# Side-chain replacements in a minibinder for holo-[acyl-carrier-protein] synthase

Holo-[acyl-carrier-protein] synthase activates acyl carrier protein by attaching its phosphopantetheine arm. The target here was the enzyme from the Terrabacteria group, and the site combined several helices with neighbouring loops, offering both nonpolar and charged surfaces to a 90-residue minibinder.

Target sequence: MIVGVGIDVVDIGRFAETLERTPALAERVFTPDERKRSIPSQAARFAAKEALAKALGAPVGLQWHDAEVVRDDAGRPWFSVRGTVERRCAVLGVVKVHLSLSHDAGVASAMVVLEGDGTGIDPMGHRPGAATGLRETRPPDDERSVEGTTR

Starting binder: GDEDREPTDSEIDILLEVAMSVVEPNADELRRMRRSGASAAELVRYVYRALGRPSEDVPDSLTRDMVENVVLFLSSLSGDFSFYERFVAQ

Here is the predicted structure of the unmutated complex.
């Protein structure tokens, strides 16, 4: 089941200017291996980490180095997660993190989809089973009277 | 440690500024909350609620490091990294 989704878009030129003015950003966000990548690649990785944070409910305690974008032999990107990110995934019942990256027209974008086994809490802080709109049943005759869904 | 310490008033004020930028219709309420002594945690909870995001995961007190993460996240969301740059320059 889908536990969370996130998307982020980064202006590559503005991101590059920020990195020049504030080198601490790269140190905070990127692992040493990630810092070796081209600026468009780093912008895409920043977008990926932002999208991941959004999908996880943006908890304040996530550490940026705990999610590293890596590539498989086919060049496809995926997240290697540990520490704070891995713990948050466990709480949410996440079994797979899907990642797609793109950059074109001076913009880097990333989309994250969290696939779960249905055992975790919702990133929005709701109880298990309340996370998806697909779990809303077709309205029975008395659906209105029993649909006391908390927000 | 420096990451364990409480944020300074100057650091919380930068958090306030980026929060007001991200949830502009709520800026007057955020300003009122700060003038009334709202903590960094209370400001973050308010901003997260205004964005339609969960706020119950926010601890009652935030370290400087947690505030830095939030300032970076909100700066990126606003499209203006100058808030983060100012925070780091403290």
């Amino acid at each position: 089941m889908i536990v969370g989704v996130g998307i982020d878009v980064v202006d590559i030129g503005r991101f590059a200017e920020t990195l020049e003015r504030t080198p601490a950003l790269a140190e905070r966000v990127f692992t040493p291996d990630e810092r070796k990548r081209s600026i468009p690649s780093q912008a895409a990785r920043f977008a990926a980490k932002e999208a991941l944070a959004k999908a996880l409910g943006a908890p304040v305690g996530l550490q940026w180095h705990d999610a590293e974008v890596v590539r498989d032999d086919a060049g496809r990107p995926w997240f290697s997660v540990r520490g704070t990110v891995e713990r948050r995934c466990a709480v949410l019942g996440v079994v797979k993190v899907h990642l797609s990256l793109s950059h074109d027209a001076g913009v880097a974008s990333a989309m994250v989809v969290l696939e779960g086994d249905g055992t975790g809490i919702d990133p929005m802080g709701h109880r298990p089973g309340a996370a998806t709109g697909l779990r809303e049943t077709r309205p029975p005759d008395d659906e209105r009277s029993v649909e006391g869904t908390t927000r | 440690g420096d990451e364990d310490r409480e944020p300074t008033d100057s650091e919380i004020d930068i958090l306030l500024e980026v929060a007001m930028s991200v949830v502009e219709p709520n800026a007057d309420e955020l300003r009122r909350m700060r003038r009334s002594g709202a903590s960094a945690a209370e400001l973050v909870r308010y901003v997260y609620r205004a964005l339609g995001r969960p706020s119950e995961d926010v601890p009652d007190s935030l370290t400087r490091d947690m505030v830095e993460n939030v300032v970076l996240f909100l700066s990126s969301l606003s499209g203006d990294f100058s808030f983060y740059e100012r925070f780091v320059a403290q």

Every structure and binding change described here was predicted by computer, not measured. Each variant was built on, and compared with, the best design so far, called the template.

## The binder's loop and helix 5

D57E left the modelled interaction essentially unchanged. In the loop between binder helices 3 and 4, Asp57 formed a salt bridge with the target's Arg88, and the longer glutamate did the same. The template kept aspartate.

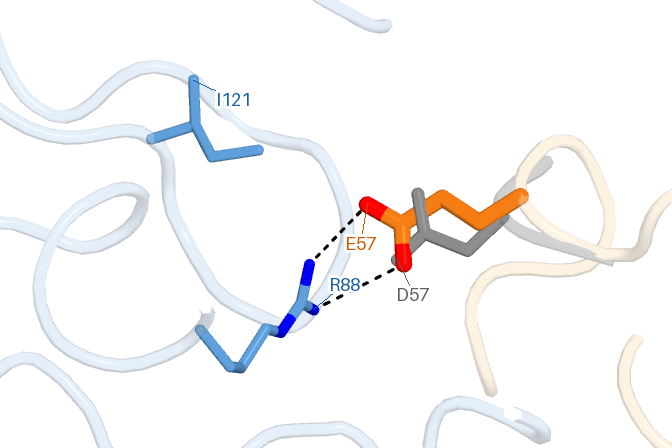
D57E beside target Arg88 and Ile121, with the old side chain gray, the new one orange and target residues blue. Here and below, any dashes link polar atoms that lie close in one sampled model; only those that persist from model to model count as bonds in the text.

With F81L, the modelled interaction got stronger. On binder helix 5, Phe81 had rested against target Thr18 and Phe46, whereas leucine kept only Thr18. Binder Ser76 and Glu85 gained hydrogen bonds to target Glu50 and Thr22, respectively, although a backbone bond to target Arg14 disappeared. The smaller side chain may have let its neighbours settle closer. This variant became the template.

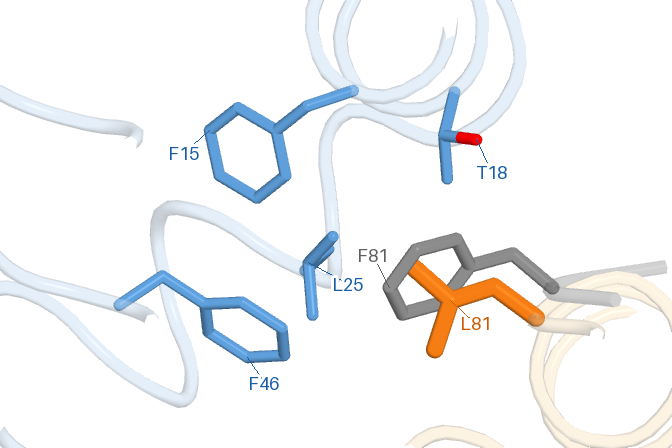
F81L among target Phe15, Thr18, Leu25 and Phe46.

P54L/Y84L made the predicted interaction much weaker. The binder's loop residue Pro54 had lain against target Gly57, Pro123 and Met124, and its Tyr84, on helix 5, against Leu25. The variant could not be placed reliably on the target, so its contacts offered no explanation.

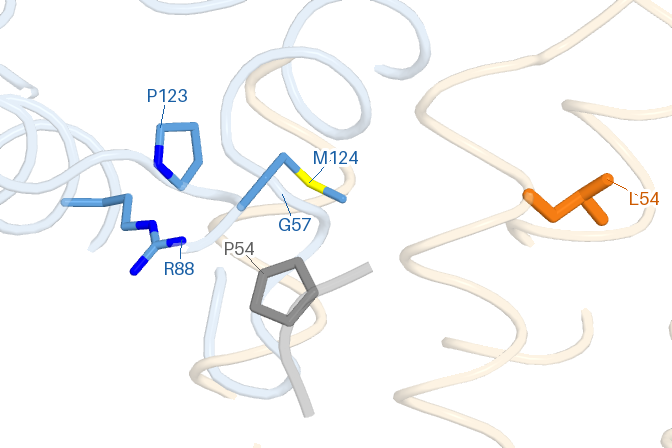
P54L laid onto the template's pose, near target Gly57, Pro123 and Met124.

D57I/L81E also weakened the modelled interaction sharply. Isoleucine gave up the salt bridge to target Arg88, while glutamate still touched target Thr18 but brought a charge into largely nonpolar surroundings. Either could have been costly.

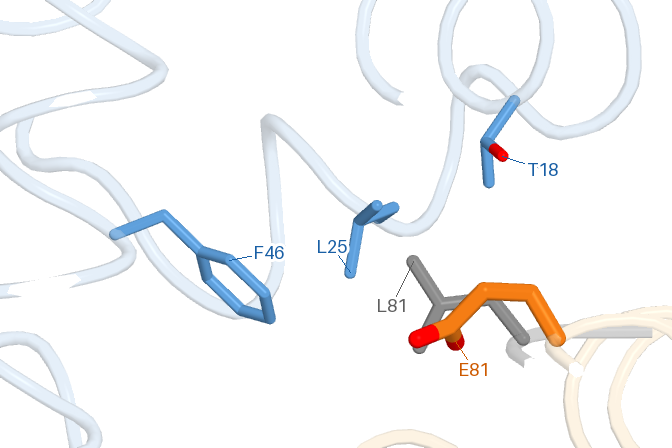
L81E with target Thr18, Leu25 and Phe46.

## Along helix 4

For N69K/F73H, the predicted interaction was weaker. Binder Asn69 had hydrogen-bonded to the target's Arg28, Trp64 and Leu62 backbone. Lysine traded that network for a bond to target Gln63 and set a positive charge beside Arg28, a likely source of repulsion. Binder Phe73 had touched target Ala53, Lys54 and Ala58; histidine kept Ala58 and bonded to Glu50. The two effects were not separated.

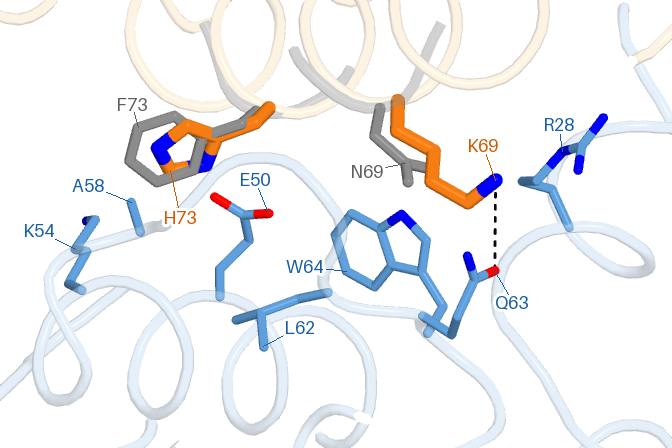
N69K/F73H with target Arg28, Glu50, Ala58, Gln63 and Trp64.

L77M made no appreciable difference to the modelled interaction. Binder Leu77 only grazed target Lys54, and methionine found no lasting contact, so the template stayed as it was.

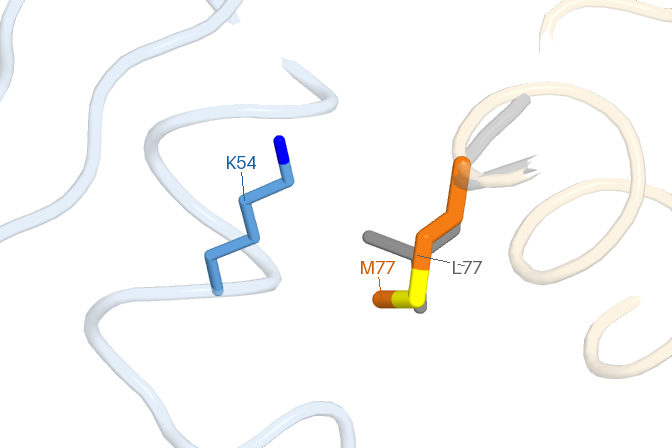
L77M near target Lys54.

A much weaker predicted interaction followed E68M/F73L. Methionine still lay against target Arg28 but could not reproduce the salt bridge made by binder Glu68. Leucine, meanwhile, hardly reached the target where the Phe73 ring had fitted closely. Lost charge pairing and looser packing may both have contributed.

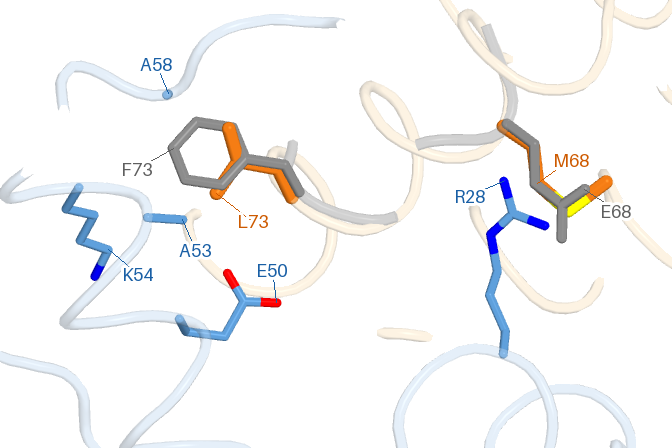
E68M/F73L with target Arg28, Glu50, Ala53, Lys54 and Ala58.

G52S/N69S greatly weakened the modelled interaction. No dependable binding arrangement emerged, leaving the cause uncertain. Serine may have been too short to sustain the hydrogen bonds of binder Asn69, and Gly52, which merely brushed target Met124, may have mattered for the shape of the binder's loop.

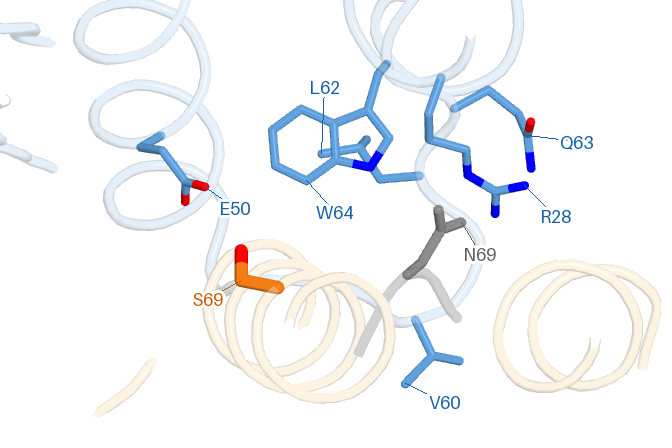
N69S laid onto the template's pose, near target Arg28, Leu62 and Trp64.

## On either side of helix 4

R53F/Y84W strengthened the modelled interaction. In the binder's loop, Arg53 had hydrogen-bonded to the backbone of target Lys54; phenylalanine instead lay across Lys54, Gly57 and Ala58. On helix 5, tryptophan kept tyrosine's contact with target Leu25 and added Thr22 and Ala24. Broader coverage by the rings probably helped, though neither replacement was tested alone. Both entered the template.

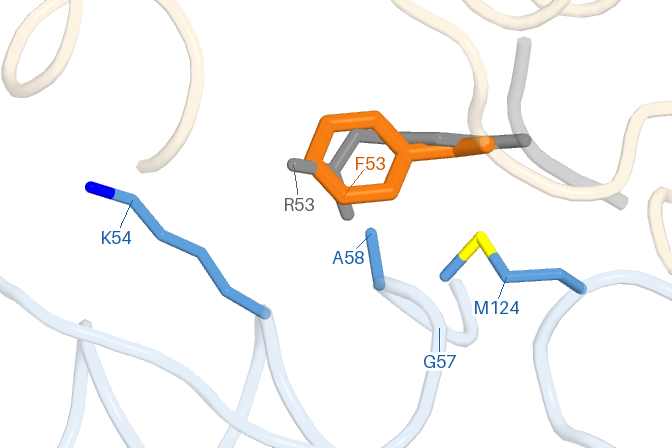
R53F beside target Lys54, Gly57, Ala58 and Met124.

With L72A/L81S, the predicted interaction became far weaker. Leu72, on binder helix 4, had nestled against target Leu25 and Trp64, whereas alanine scarcely reached the surface. Binder Ser81 made hydrogen bonds to target Thr18 and Arg21, and binder Trp84 picked up contacts, but these gains apparently could not make up for removing two leucines.

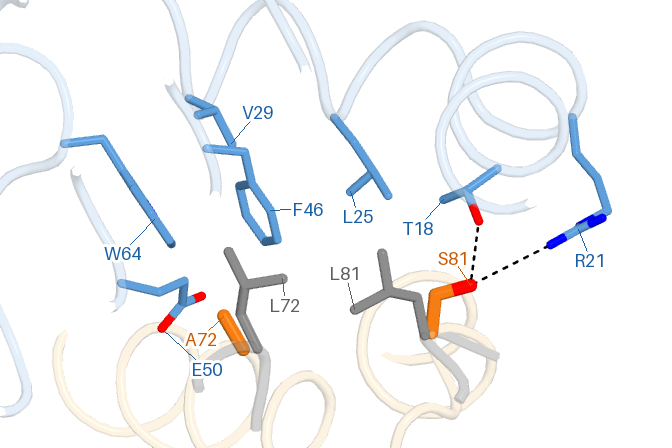
L72A/L81S with target Thr18, Arg21, Leu25 and Trp64.

The single replacement Y48I left the modelled interaction much weaker. From binder helix 3, Tyr48 had leaned on target Ala58 and Val60 while hydrogen-bonding to the Ala58 backbone. Isoleucine has neither the ring nor the hydroxyl, a plausible explanation, although the variant's placement was too uncertain to confirm it.

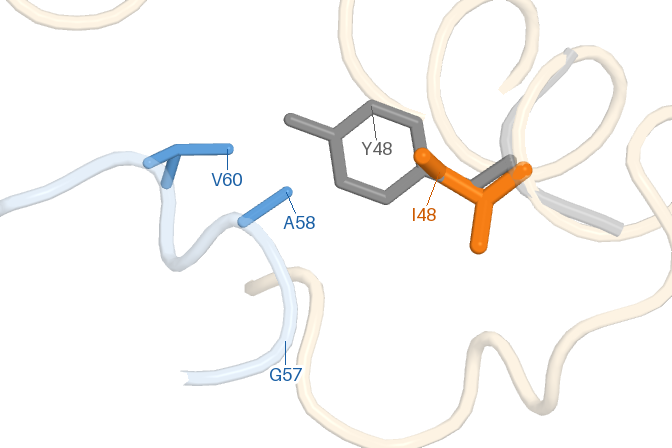
Y48I laid onto the template's pose, near target Gly57, Ala58 and Val60.

F53H/E85P brought a large drop in predicted binding strength. Histidine retained only target Ala58 from the patch that binder Phe53 had covered. Proline lost binder Glu85's salt bridge to target Arg21 and hydrogen bond to Thr22, and, lacking a backbone amide hydrogen, may also have disturbed helix 5.

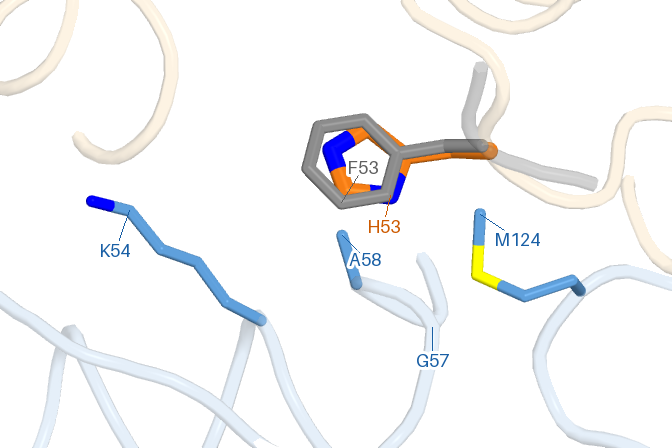
F53H beside target Lys54, Gly57, Ala58 and Met124.

After W84V, the modelled interaction was weaker. Valine still touched target Leu25 but no longer reached Thr22 or Ala24, and binder Leu72 lost its own contact with Leu25. This patch seemed to suit a broad ring better than a short, branched side chain.

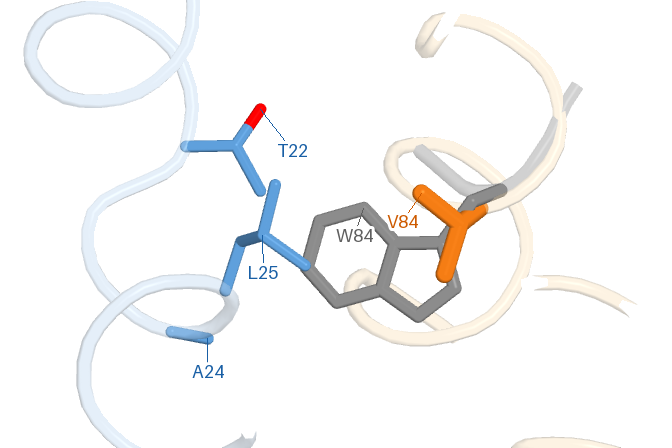
W84V with target Thr22, Ala24 and Leu25.

## The far end of helix 4

F73H/L77M made the modelled interaction stronger. Binder His73 exchanged phenylalanine's contacts for a hydrogen bond to target Glu50 and close contact with Glu50 and Trp64, while binder Met77 settled against target Lys54. Both were carried forward.

Earlier, L77M alone had been neutral, and F73H had appeared in a variant with weaker predicted binding. That suggested N69K was responsible for the earlier loss, and that histidine might have made room for methionine here. However, the template had changed in between, so neither inference was secure.

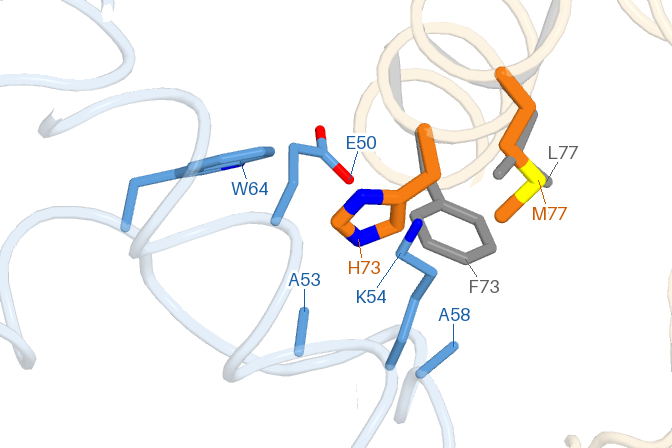
F73H/L77M with target Glu50, Ala53, Lys54, Ala58 and Trp64.

The predicted interaction held steady with S10A/S76A. Position 10, on binder helix 1, had no persistent target contact with either side chain. At position 76, alanine touched target Phe46 and Glu50 just as serine had, suggesting that the hydroxyl was dispensable. Neither replacement was kept.

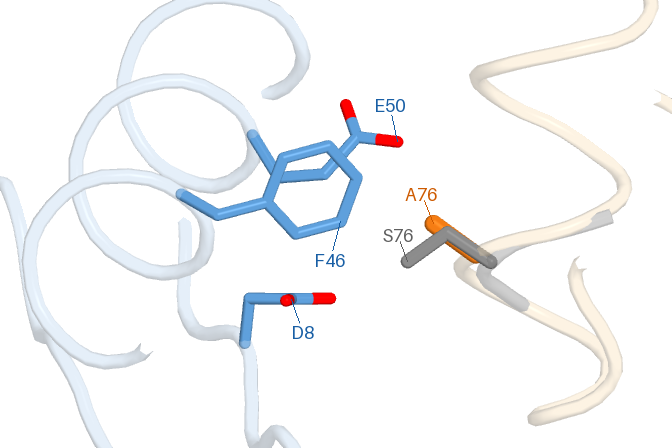
S76A near target Asp8, Phe46 and Glu50.

## The interface as a whole

The best design carried R53F/F73H/L77M/F81L/Y84W. Its modelled interaction was far stronger than the starting binder's, and its interface was predicted with confidence.

Final binder: GDEDREPTDSEIDILLEVAMSVVEPNADELRRMRRSGASAAELVRYVYRALGFPSEDVPDSLTRDMVENVVLHLSSMSGDLSFWERFVAQ

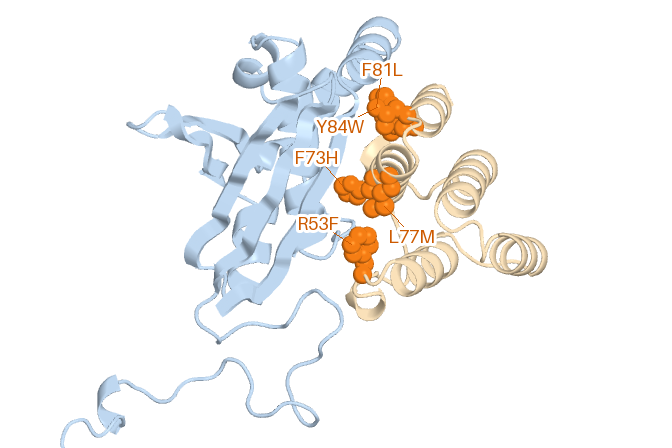
The final complex, with the target pale blue, the binder pale orange and side chains that differ from the start as orange spheres.

Along the target's Lys54 to Val60 stretch, the predictions favored aromatic binder residues: Tyr48, with its hydrogen bond to the target backbone, and probably Phe53. On binder helix 5, they favored a broad tryptophan at 84, leucine over phenylalanine at 81, and probably an acid at 85 facing target Arg21.

On binder helix 4, where the evidence came mostly from paired replacements, the preferred pattern was Glu68 and Asn69 engaging target Arg28, Leu72 covering target Leu25 and Trp64, and His73 bonding to target Glu50, with binder Met77 alongside. Either acid served at binder position 57, and serine or alanine at 76.

The changes to avoid, by these predictions, were removing the rings at 48 or 84 and, less certainly, shrinking 72, disrupting the polar contacts at 68 and 69, putting charge at 81 or placing proline at 85.